User: The target is a cupin domain-containing protein from Streptomyces, with this sequence: MTVRCQSNDRAVQSNVPAGKDGDQVAETAAALRTVAHNVRAARVRAGLTLEELSRRAQVSKGALVGLEKAQGNPNLATLVRLADTLGISVSALMQGPPEGRVRVVSAEAVAPLWTGERGSEARLMLTTSGPAPVEVWRWRLEPGEEYASHPHQGGVVETVSVTSGRMTLIVDGTEHILEAGRTATFDGDTPHTYRGSGSEPCHLIMTVHLPPGPAPAS
The starting design is an 88-residue minibinder: MSEEYKKVRELFEKEKKEIEKMRKEGMSVLEIAEKLDESLPEIYKEFKKVFEDDGGKDPKNRFRMIREFYRFLKFLLKQLDKVKKEER

This is the structural model for those sequences.
Amino acid sequence: MTVRCQSNDRAVQSNVPAGKDGDQVAETAAALRTVAHNVRAARVRAGLTLEELSRRAQVSKGALVGLEKAQGNPNLATLVRLADTLGISVSALMQGPPEGRVRVVSAEAVAPLWTGERGSEARLMLTTSGPAPVEVWRWRLEPGEEYASHPHQGGVVETVSVTSGRMTLIVDGTEHILEAGRTATFDGDTPHTYRGSGSEPCHLIMTVHLPPGPAPAS
Amino acid sequence: MSEEYKKVRELFEKEKKEIEKMRKEGMSVLEIAEKLDESLPEIYKEFKKVFEDDGGKDPKNRFRMIREFYRFLKFLLKQLDKVKKEER
Repeated sequence: MTVRCQSNDRAVQSNVPAGKDGDQVAETAAALRTVAHNVRAARVRAGLTLEELSRRAQVSKGALVGLEKAQGNPNLATLVRLADTLGISVSALMQGPPEGRVRVVSAEAVAPLWTGERGSEARLMLTTSGPAPVEVWRWRLEPGEEYASHPHQGGVVETVSVTSGRMTLIVDGTEHILEAGRTATFDGDTPHTYRGSGSEPCHLIMTVHLPPGPAPAS
Repeated sequence: MSEEYKKVRELFEKEKKEIEKMRKEGMSVLEIAEKLDESLPEIYKEFKKVFEDDGGKDPKNRFRMIREFYRFLKFLLKQLDKVKKEER
């Protein structure tokens, strides 16, 4: 069994192939990098070599090397053994870096979370913290590419702001042409489609304003 | 959100109840982790199936499904941390 770790609400959420297993959801790569970073940091802080940690945690050296390179699929028992040996909580292995007051994300550091058949790309740049997070996305829509969104739970509001090129936004069957400098907002619980409709790629920034998550069952 | 994804959410809730039960039974943190490792592959398999069907064409839906799965995993890890404290 394989556990995927992802630091949600942080810039480390990104798309990556899972490497050797081939059966991984590519969007969990940021969580694997978070676990890799935290294991390595804790190991170095404890003054342990990979071989020493491997022996003490009873985790094969190959599995540990792969884990620290953000490769492989650690199970929960492995994470528990590592946390116990390193003297940290199990949940700390999945904890993203502490937030500063300002978070800066470069597009070059973010792999696409989605790639369209014509080569379009969508990148989740960051998600704000708190009970009603805002997602900030950068898109490149190739000419003729369509992205059709399925209806979401109610309470989601989306904005789209075109920075270059031209797209057609289709909401509830009505087309809206957006050229560079134009911004639209709409309810995300309505079926909508983005279409690249110029001769050049369309670049846009999308924000998605999420309602608070459901309360956990008591 | 599809009916298939609601089924996946029900699997998440069922597993959350199972870990609470295992805590009440006094199982060790490693024993609970090993039991979760037995059940999580099927849960992940069902999640992946729906994710590839519903989320494959909608990056916002893909991210939200990943976020909910991540919150489910974080819940399990927090429960394991509670068990570690209770063992002392």
How does it sit on the target before anything is changed?

Reply: First, a caution: the structures are modelled, and every verdict on binding comes from computed interface scores, not from experiment. In the model, binder helices 2 and 3 do most of the work. On helix 2, Val29, Leu30, Ala33, Leu36 and Leu40 lie along the target helix carrying Leu76, Ala77, Val80 and Arg81. Binder Asp37 hydrogen-bonds to the backbone of target Leu76 and Ala77, and Glu34 pairs with target Arg81. The start of helix 3 enters a pocket lined by target Trp114, Trp137, Trp139 and Tyr147. There Pro59 packs, Lys60 forms a salt bridge with target Glu158, and the preceding loop residue, Asp58, bonds to Tyr147 and the His150 backbone. Further along, Leu77 and Asp81 meet target residues 89 to 94. This design is the first template.

User: Step one pairs Asp37→Asn on helix 2 with Lys60→Pro on helix 3. Are these mutations likely to strengthen binding?

Reply: No, the pair probably weakens it. Asn37 still packs on target Asn75 and Leu76 but keeps only the backbone hydrogen bond to Leu76, losing the one to Ala77. Pro60 still touches Trp137 and Tyr147, but the salt bridge with Glu158 and the hydrogen bond to His192 are gone. Losing a positive charge beside an acidic residue plausibly hurts, though the pair can't be split. The template stays the starting design.

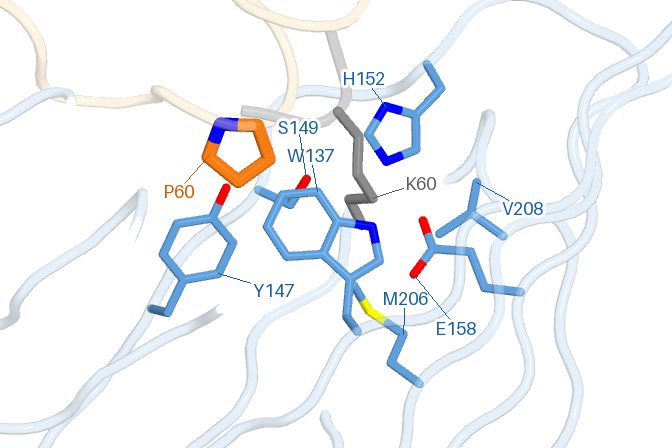
Close-up of Lys60→Pro, with the old side chain in gray, the new one in orange and target residues including Trp137, Tyr147, Glu158 and Met206 in blue. Here and below, any dashes link polar atoms that lie close in one sampled model; the description keeps to bonds found in a majority of the models.

User: Next, Tyr44→Phe on helix 2 and Leu80→Tyr on helix 3. Would they leave the binder binding the target any differently from the template?

Reply: Yes, much more weakly, by prediction. In the template, Tyr44 only grazes target Asp23 and Leu80 only grazes target Val80. With both mutations, the model no longer settles on a trustworthy placement, so there are no new contacts to interpret. Tyrosine is bulkier and more polar than leucine, which may suit position 80 poorly, but neither mutation can be blamed alone. The template is unchanged.

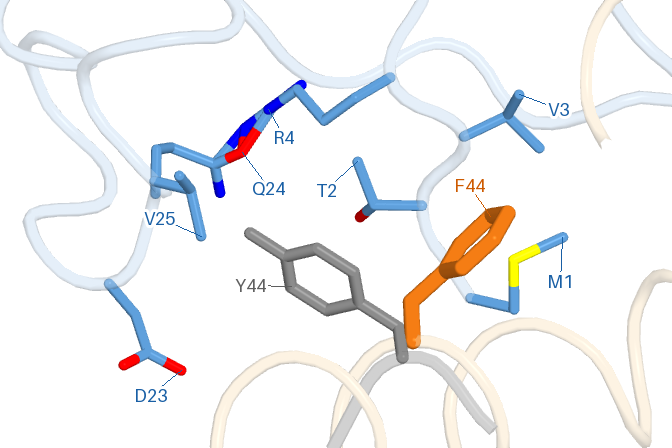
Close-up of Tyr44→Phe, the variant laid onto the earlier design's pose, with target residues including Asp23, Gln24 and Val25.

User: Now Asp37→Leu by itself. Is it a gain-of-affinity substitution?

Reply: No, it is predicted to reduce affinity, and by a large margin. Asp37 packs on target Asn75 and Leu76 and hydrogen-bonds to the backbone of Leu76 and Ala77. Leucine can pack, but its side chain can't form hydrogen bonds, which probably explains much of the drop. The variant has no reliable modelled pose, so its own contacts can't be read. Asp37 stays in the template.

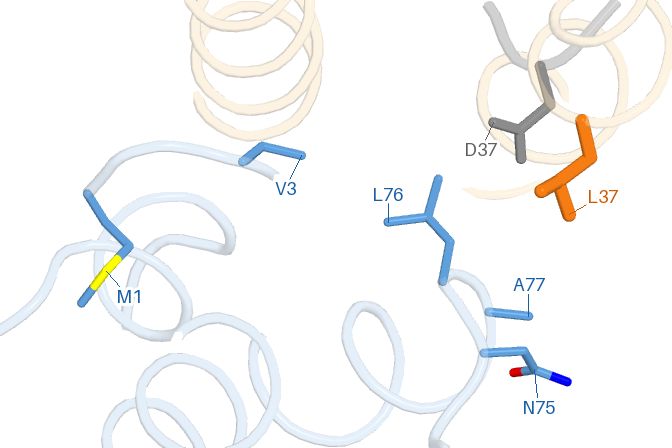
Close-up of Asp37→Leu, with target residues including Asn75, Leu76 and Ala77.

User: Characterise the effect of Phe51→Leu, near the end of helix 2, on binding to the target.

Reply: Neutral: predicted binding is about the same. Phe51 makes only slight contact with target Val25, and Leu51 makes equally slight contact with Gln24, although the binder takes up a different pose. Swapping one nonpolar side chain for another at the interface's fringe probably matters little. The mutation isn't carried forward.

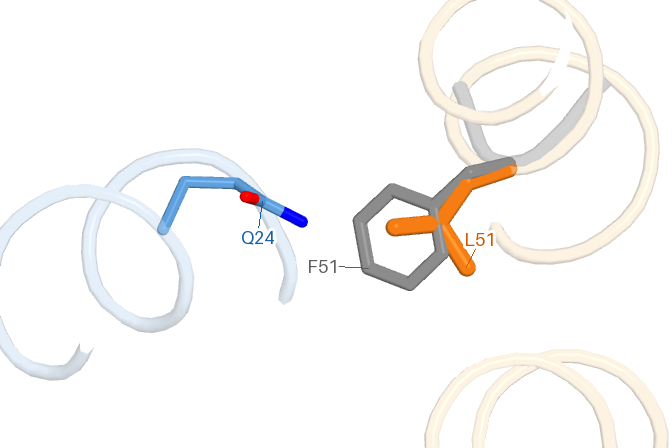
Close-up of Phe51→Leu, the old binder laid onto the new pose, with target residue Gln24.

User: What is the expected binding outcome of Met1→Val at the start of the chain together with Leu77→Ile on helix 3?

Reply: Probably unchanged binding. Met1 packs on target Gln153, while Val1 just brushes His150. Ile77 keeps Val90 and Ser91 but gives up Met94. Elsewhere, Tyr44 gains packing on target Pro17, while Lys60 loses Trp137 and Arg64 loses Leu210. Leucine and isoleucine are similar in size and greasiness, so a small effect at 77 is plausible, though the pair could hide opposing effects. The starting design remains the template.

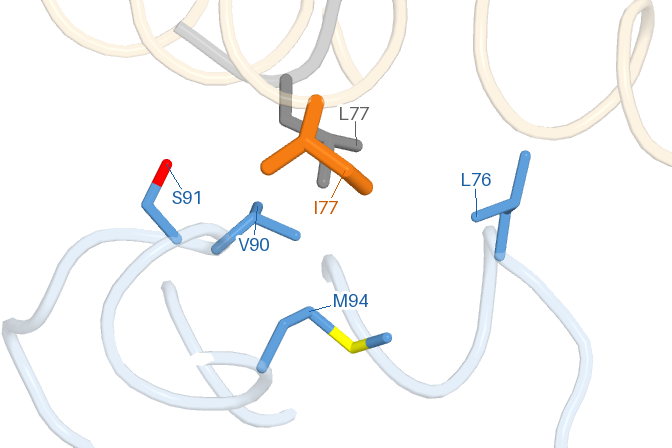
Close-up of Leu77→Ile, with target residues Leu76, Val90, Ser91 and Met94.

User: Quick sanity check on Leu30→Trp, on helix 2, with Asp58→Ser, in the loop before helix 3: gain, loss, or wash?

Reply: Loss, by prediction. Trp30 packs on target Val80 and Arg81 but leaves Ala77, and the nearby salt bridge between binder Glu34 and target Arg81 disappears. Ser58 has no steady contact, whereas Asp58 held Tyr147 and the His150 backbone. Serine's shorter, uncharged side chain may not replace aspartate there, but the damage can't be divided between the two. Neither mutation is kept.

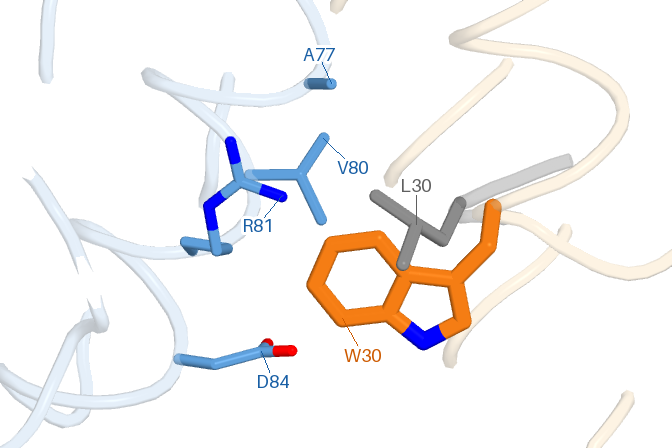
Close-up of Leu30→Trp, the old binder laid onto the new pose, with target residues Ala77, Val80, Arg81 and Asp84.

User: Is Leu80→Ile, on helix 3, likely to strengthen binding?

Reply: No, it probably weakens it. Ile80 grazes target Leu76, Val80 and Val90, where Leu80 grazes only Val80, so the local contacts don't explain the result. The pose also shifts: the Glu34 salt bridge with target Arg81 is lost, as is Lys60's packing on Glu158. Isoleucine's different shape may be enough to disturb the fit. Leu80 stays in the template.

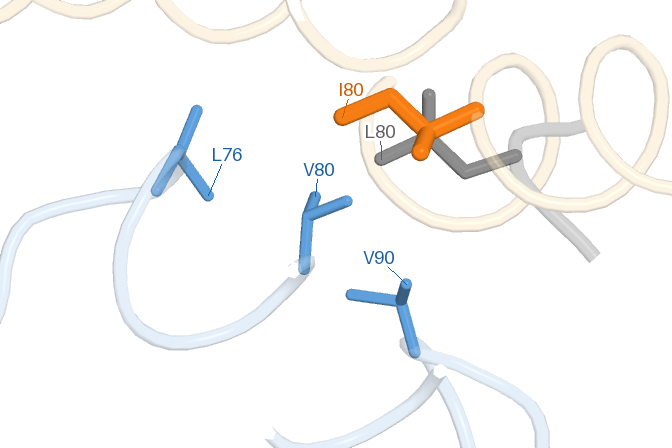
Close-up of Leu80→Ile, with target residues Leu76, Val80 and Val90.

User: Back to position 37, with Asp37→Ser. Would it leave the binder binding the target any differently from the template?

Reply: Yes, far more weakly, by prediction. Ser37 merely skims target Asn75, Leu76 and Ala77, and the backbone hydrogen bonds are gone. Leu30 also loses its packing on Ala77 and Arg81. Serine is polar, so polarity alone seems insufficient; its side chain is probably too short to do aspartate's job. Asp37 stays.

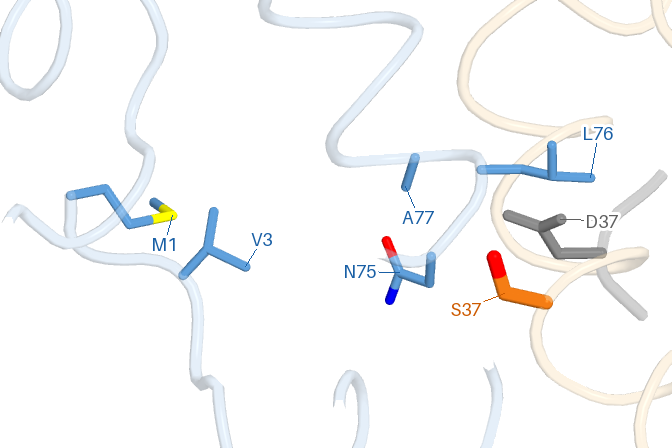
Close-up of Asp37→Ser, with target residues including Asn75, Leu76 and Ala77.

User: Is Pro59→Met, at the start of helix 3, a gain-of-affinity substitution?

Reply: No, it is predicted to reduce affinity. Met59 touches the same four residues as Pro59: target Trp114, Trp137, Trp139 and Tyr147. Around it, though, Asp58 loses its hydrogen bond to Tyr147, and Lys60 loses packing on Trp137 and Met206. The longer side chain may crowd its neighbours, although its own contacts don't show that. Pro59 stays.

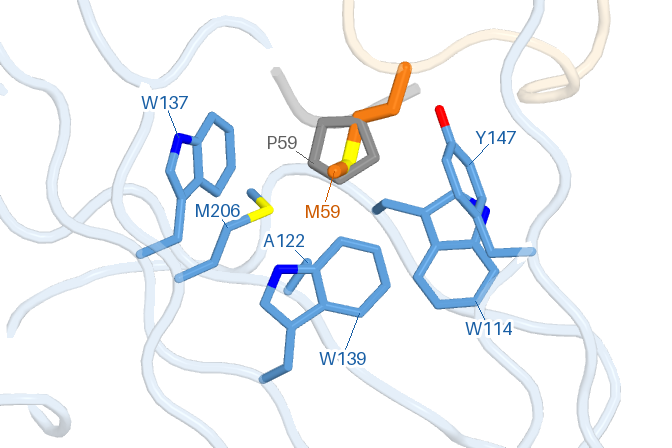
Close-up of Pro59→Met, with target residues including Trp114, Trp137, Trp139 and Tyr147.

User: Same position, different residue: characterise the effect of Pro59→Val on binding to the target.

Reply: Favourable: binding is predicted to improve. Val59 packs on target Leu113, Trp114 and Trp137, and its backbone hydrogen-bonds to Tyr147. Lys60 gains hydrogen bonds to His152 and Tyr194, though Asp58 loses its bond to Tyr147. A compact, nonpolar side chain seems to suit this largely aromatic pocket. Val59 is carried forward, and this variant becomes the template.

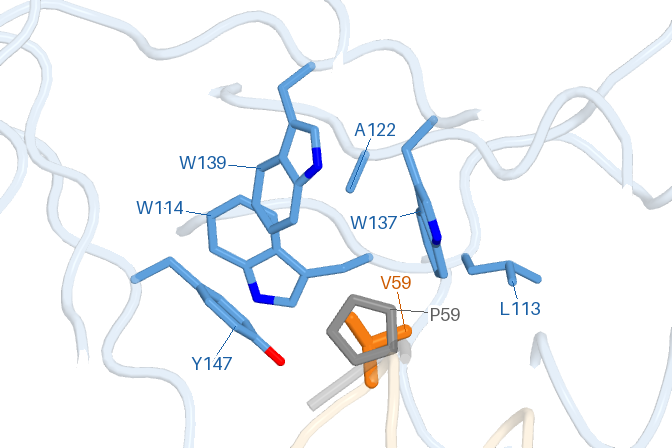
Close-up of Pro59→Val, with target residues including Leu113, Trp114, Trp137 and Tyr147.

User: On that new template, what is the expected binding outcome of Asp58→Leu?

Reply: Probably diminished binding. In this template, Asp58 hydrogen-bonds to target Ser149 and to the His150 backbone. Leu58 has no steady contact, and neighbouring Val59 and Lys60 lose their packing on Leu113 and Trp137 respectively. A greasy side chain can't replace aspartate's hydrogen bonds, the likeliest reason for the drop. Asp58 stays.

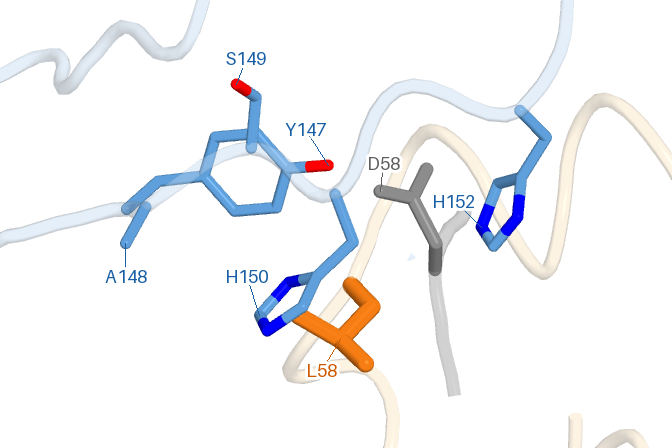
Close-up of Asp58→Leu, with target residues including Tyr147, Ser149 and His150.

User: Quick sanity check on Tyr5→His, on helix 1, with Arg62→Phe, on helix 3: gain, loss, or wash?

Reply: Gain, by prediction. Tyr5 has no steady target contact, whereas His5 packs on target Pro214. Arg62 only grazes Asp23, whereas Phe62 packs on Val25. Lys60 also gains a hydrogen bond to Ser149. Putting a nonpolar ring against nonpolar Val25 is a sensible exchange, but the two contributions can't be separated. Both mutations enter the template.

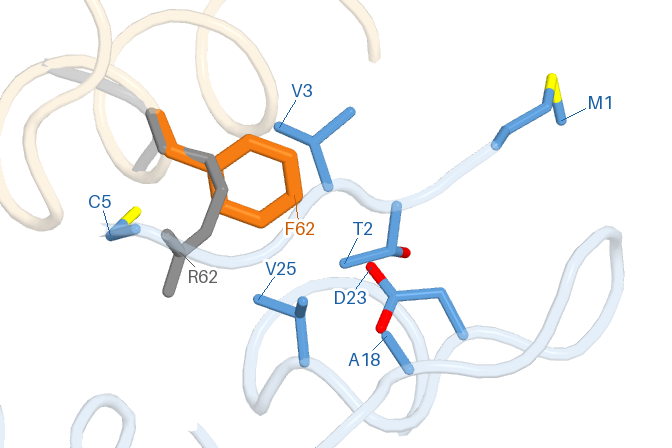
Close-up of Arg62→Phe, with target residues including Asp23 and Val25.

User: Are Leu40→Gln, on helix 2, and Lys60→Ser, on helix 3, likely to strengthen binding?

Reply: No, together they probably weaken it severely. Leu40 packs on target Leu76; Gln40 has no steady contact. Lys60 bonds to target Ser149, His192 and Tyr194 and forms a salt bridge with Glu158; Ser60 keeps none of this. Val59 also loses Leu113 and Trp137. Serine lacks lysine's charge and reach, a likely part of the loss, but the pair leaves the shares unknown. The template stays put.

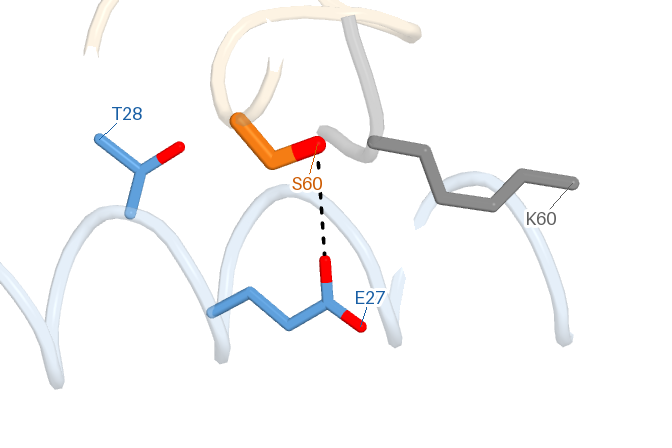
Close-up of Lys60→Ser, the old binder laid onto the new pose, with target residues Glu27 and Thr28.

User: Would Asn61→Thr and Phe63→Ala, both on helix 3, leave the binder binding the target any differently from the template?

Reply: Yes, more strongly, by prediction. Position 61 has no steady target contact before or after. Phe63 packs on target Leu113, Leu124 and Glu135, while Ala63 touches only Trp137. Nearby, Arg67 gains packing on Thr127 and Lys60 on Glu158; on helix 1, Lys16 hydrogen-bonds to the Ser218 backbone. The smaller alanine may let neighbours settle better, but the contacts don't prove it, and the mutations aren't separated. Both are carried forward.

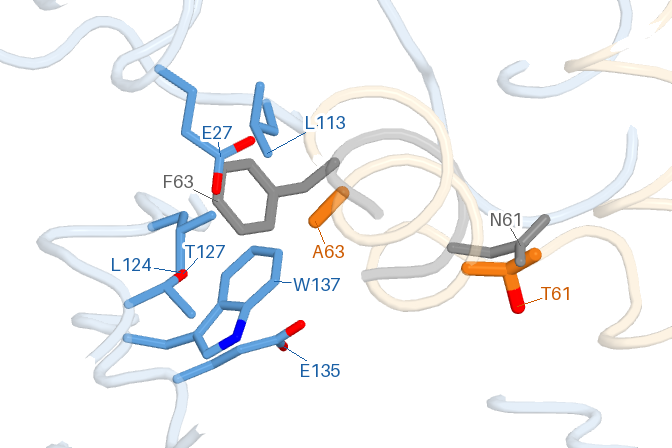
Close-up of Phe63→Ala and Asn61→Thr, with target residues including Leu113, Leu124, Thr127, Glu135 and Trp137.

User: Is Glu52→Lys, in helix 2, with Phe62→Leu, on helix 3, a gain-of-affinity combination?

Reply: No, it is predicted to reduce affinity. Position 52 has no steady target contact either way. Phe62 now packs on target Leu113, and Leu62 loses that. Farther off, His5 leaves Pro214 and Lys16 loses its bond to the Ser218 backbone, while Arg64 gains a salt bridge with Glu135. Leucine's smaller, non-aromatic side chain may fill the space less well, but Glu52→Lys could contribute too. The template keeps Glu52 and Phe62.

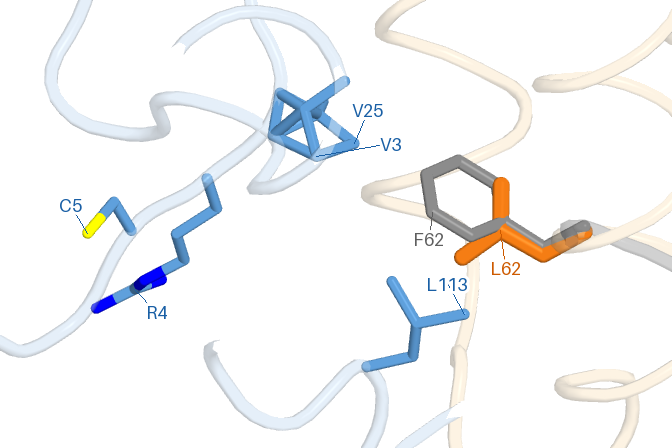
Close-up of Phe62→Leu, with target residues including Val25 and Leu113.

User: Which design is the overall best, then, and what does this target want from a binder?

Reply: The best is the template with Tyr5→His, Pro59→Val, Asn61→Thr, Arg62→Phe and Phe63→Ala, predicted to bind far better than the starting design: MSEEHKKVRELFEKEKKEIEKMRKEGMSVLEIAEKLDESLPEIYKEFKKVFEDDGGKDVKTFARMIREFYRFLKFLLKQLDKVKKEER

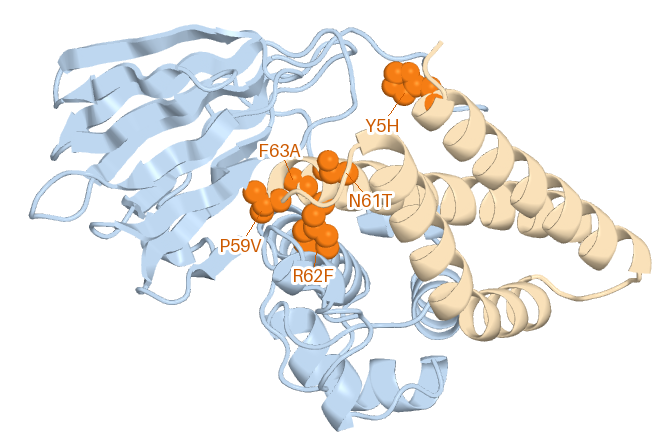
The whole final complex, with the target in pale blue, the binder in pale orange and the side chains that differ from the start as orange spheres.

The predictions favor keeping an acid at 37, facing the backbone of target Leu76 and Ala77: leucine and serine each cost a great deal alone, and asparagine was part of a losing pair. They also favor aspartate at 58, near Ser149 and His150; leucine hurts alone, serine within a pair.

At 59, among target Trp114, Trp137 and Tyr147, compact valine is favored over proline and the longer methionine. At 60, a long, positive lysine suits target Glu158; proline and serine both appear in losing pairs, so that lesson is strong in chemistry but not isolated.

Phenylalanine at 62 and alanine at 63 look favorable, with the same doubt about their partners. Leucine at 80 is worth keeping, since even isoleucine is predicted to weaken binding. Position 51 tolerates leucine, and changing 1 and 77 together costs nothing overall.

Along target Leu76 to Arg81, the model shows nonpolar side chains on helix 2, plus Glu34 pairing with Arg81. Near Val90 and Ser91, Asp81 supplies hydrogen bonds. Neither Glu34 nor Asp81 was varied, so their value is inferred from contacts alone. Above all, avoid trading a well-placed charged side chain for a greasy or short one.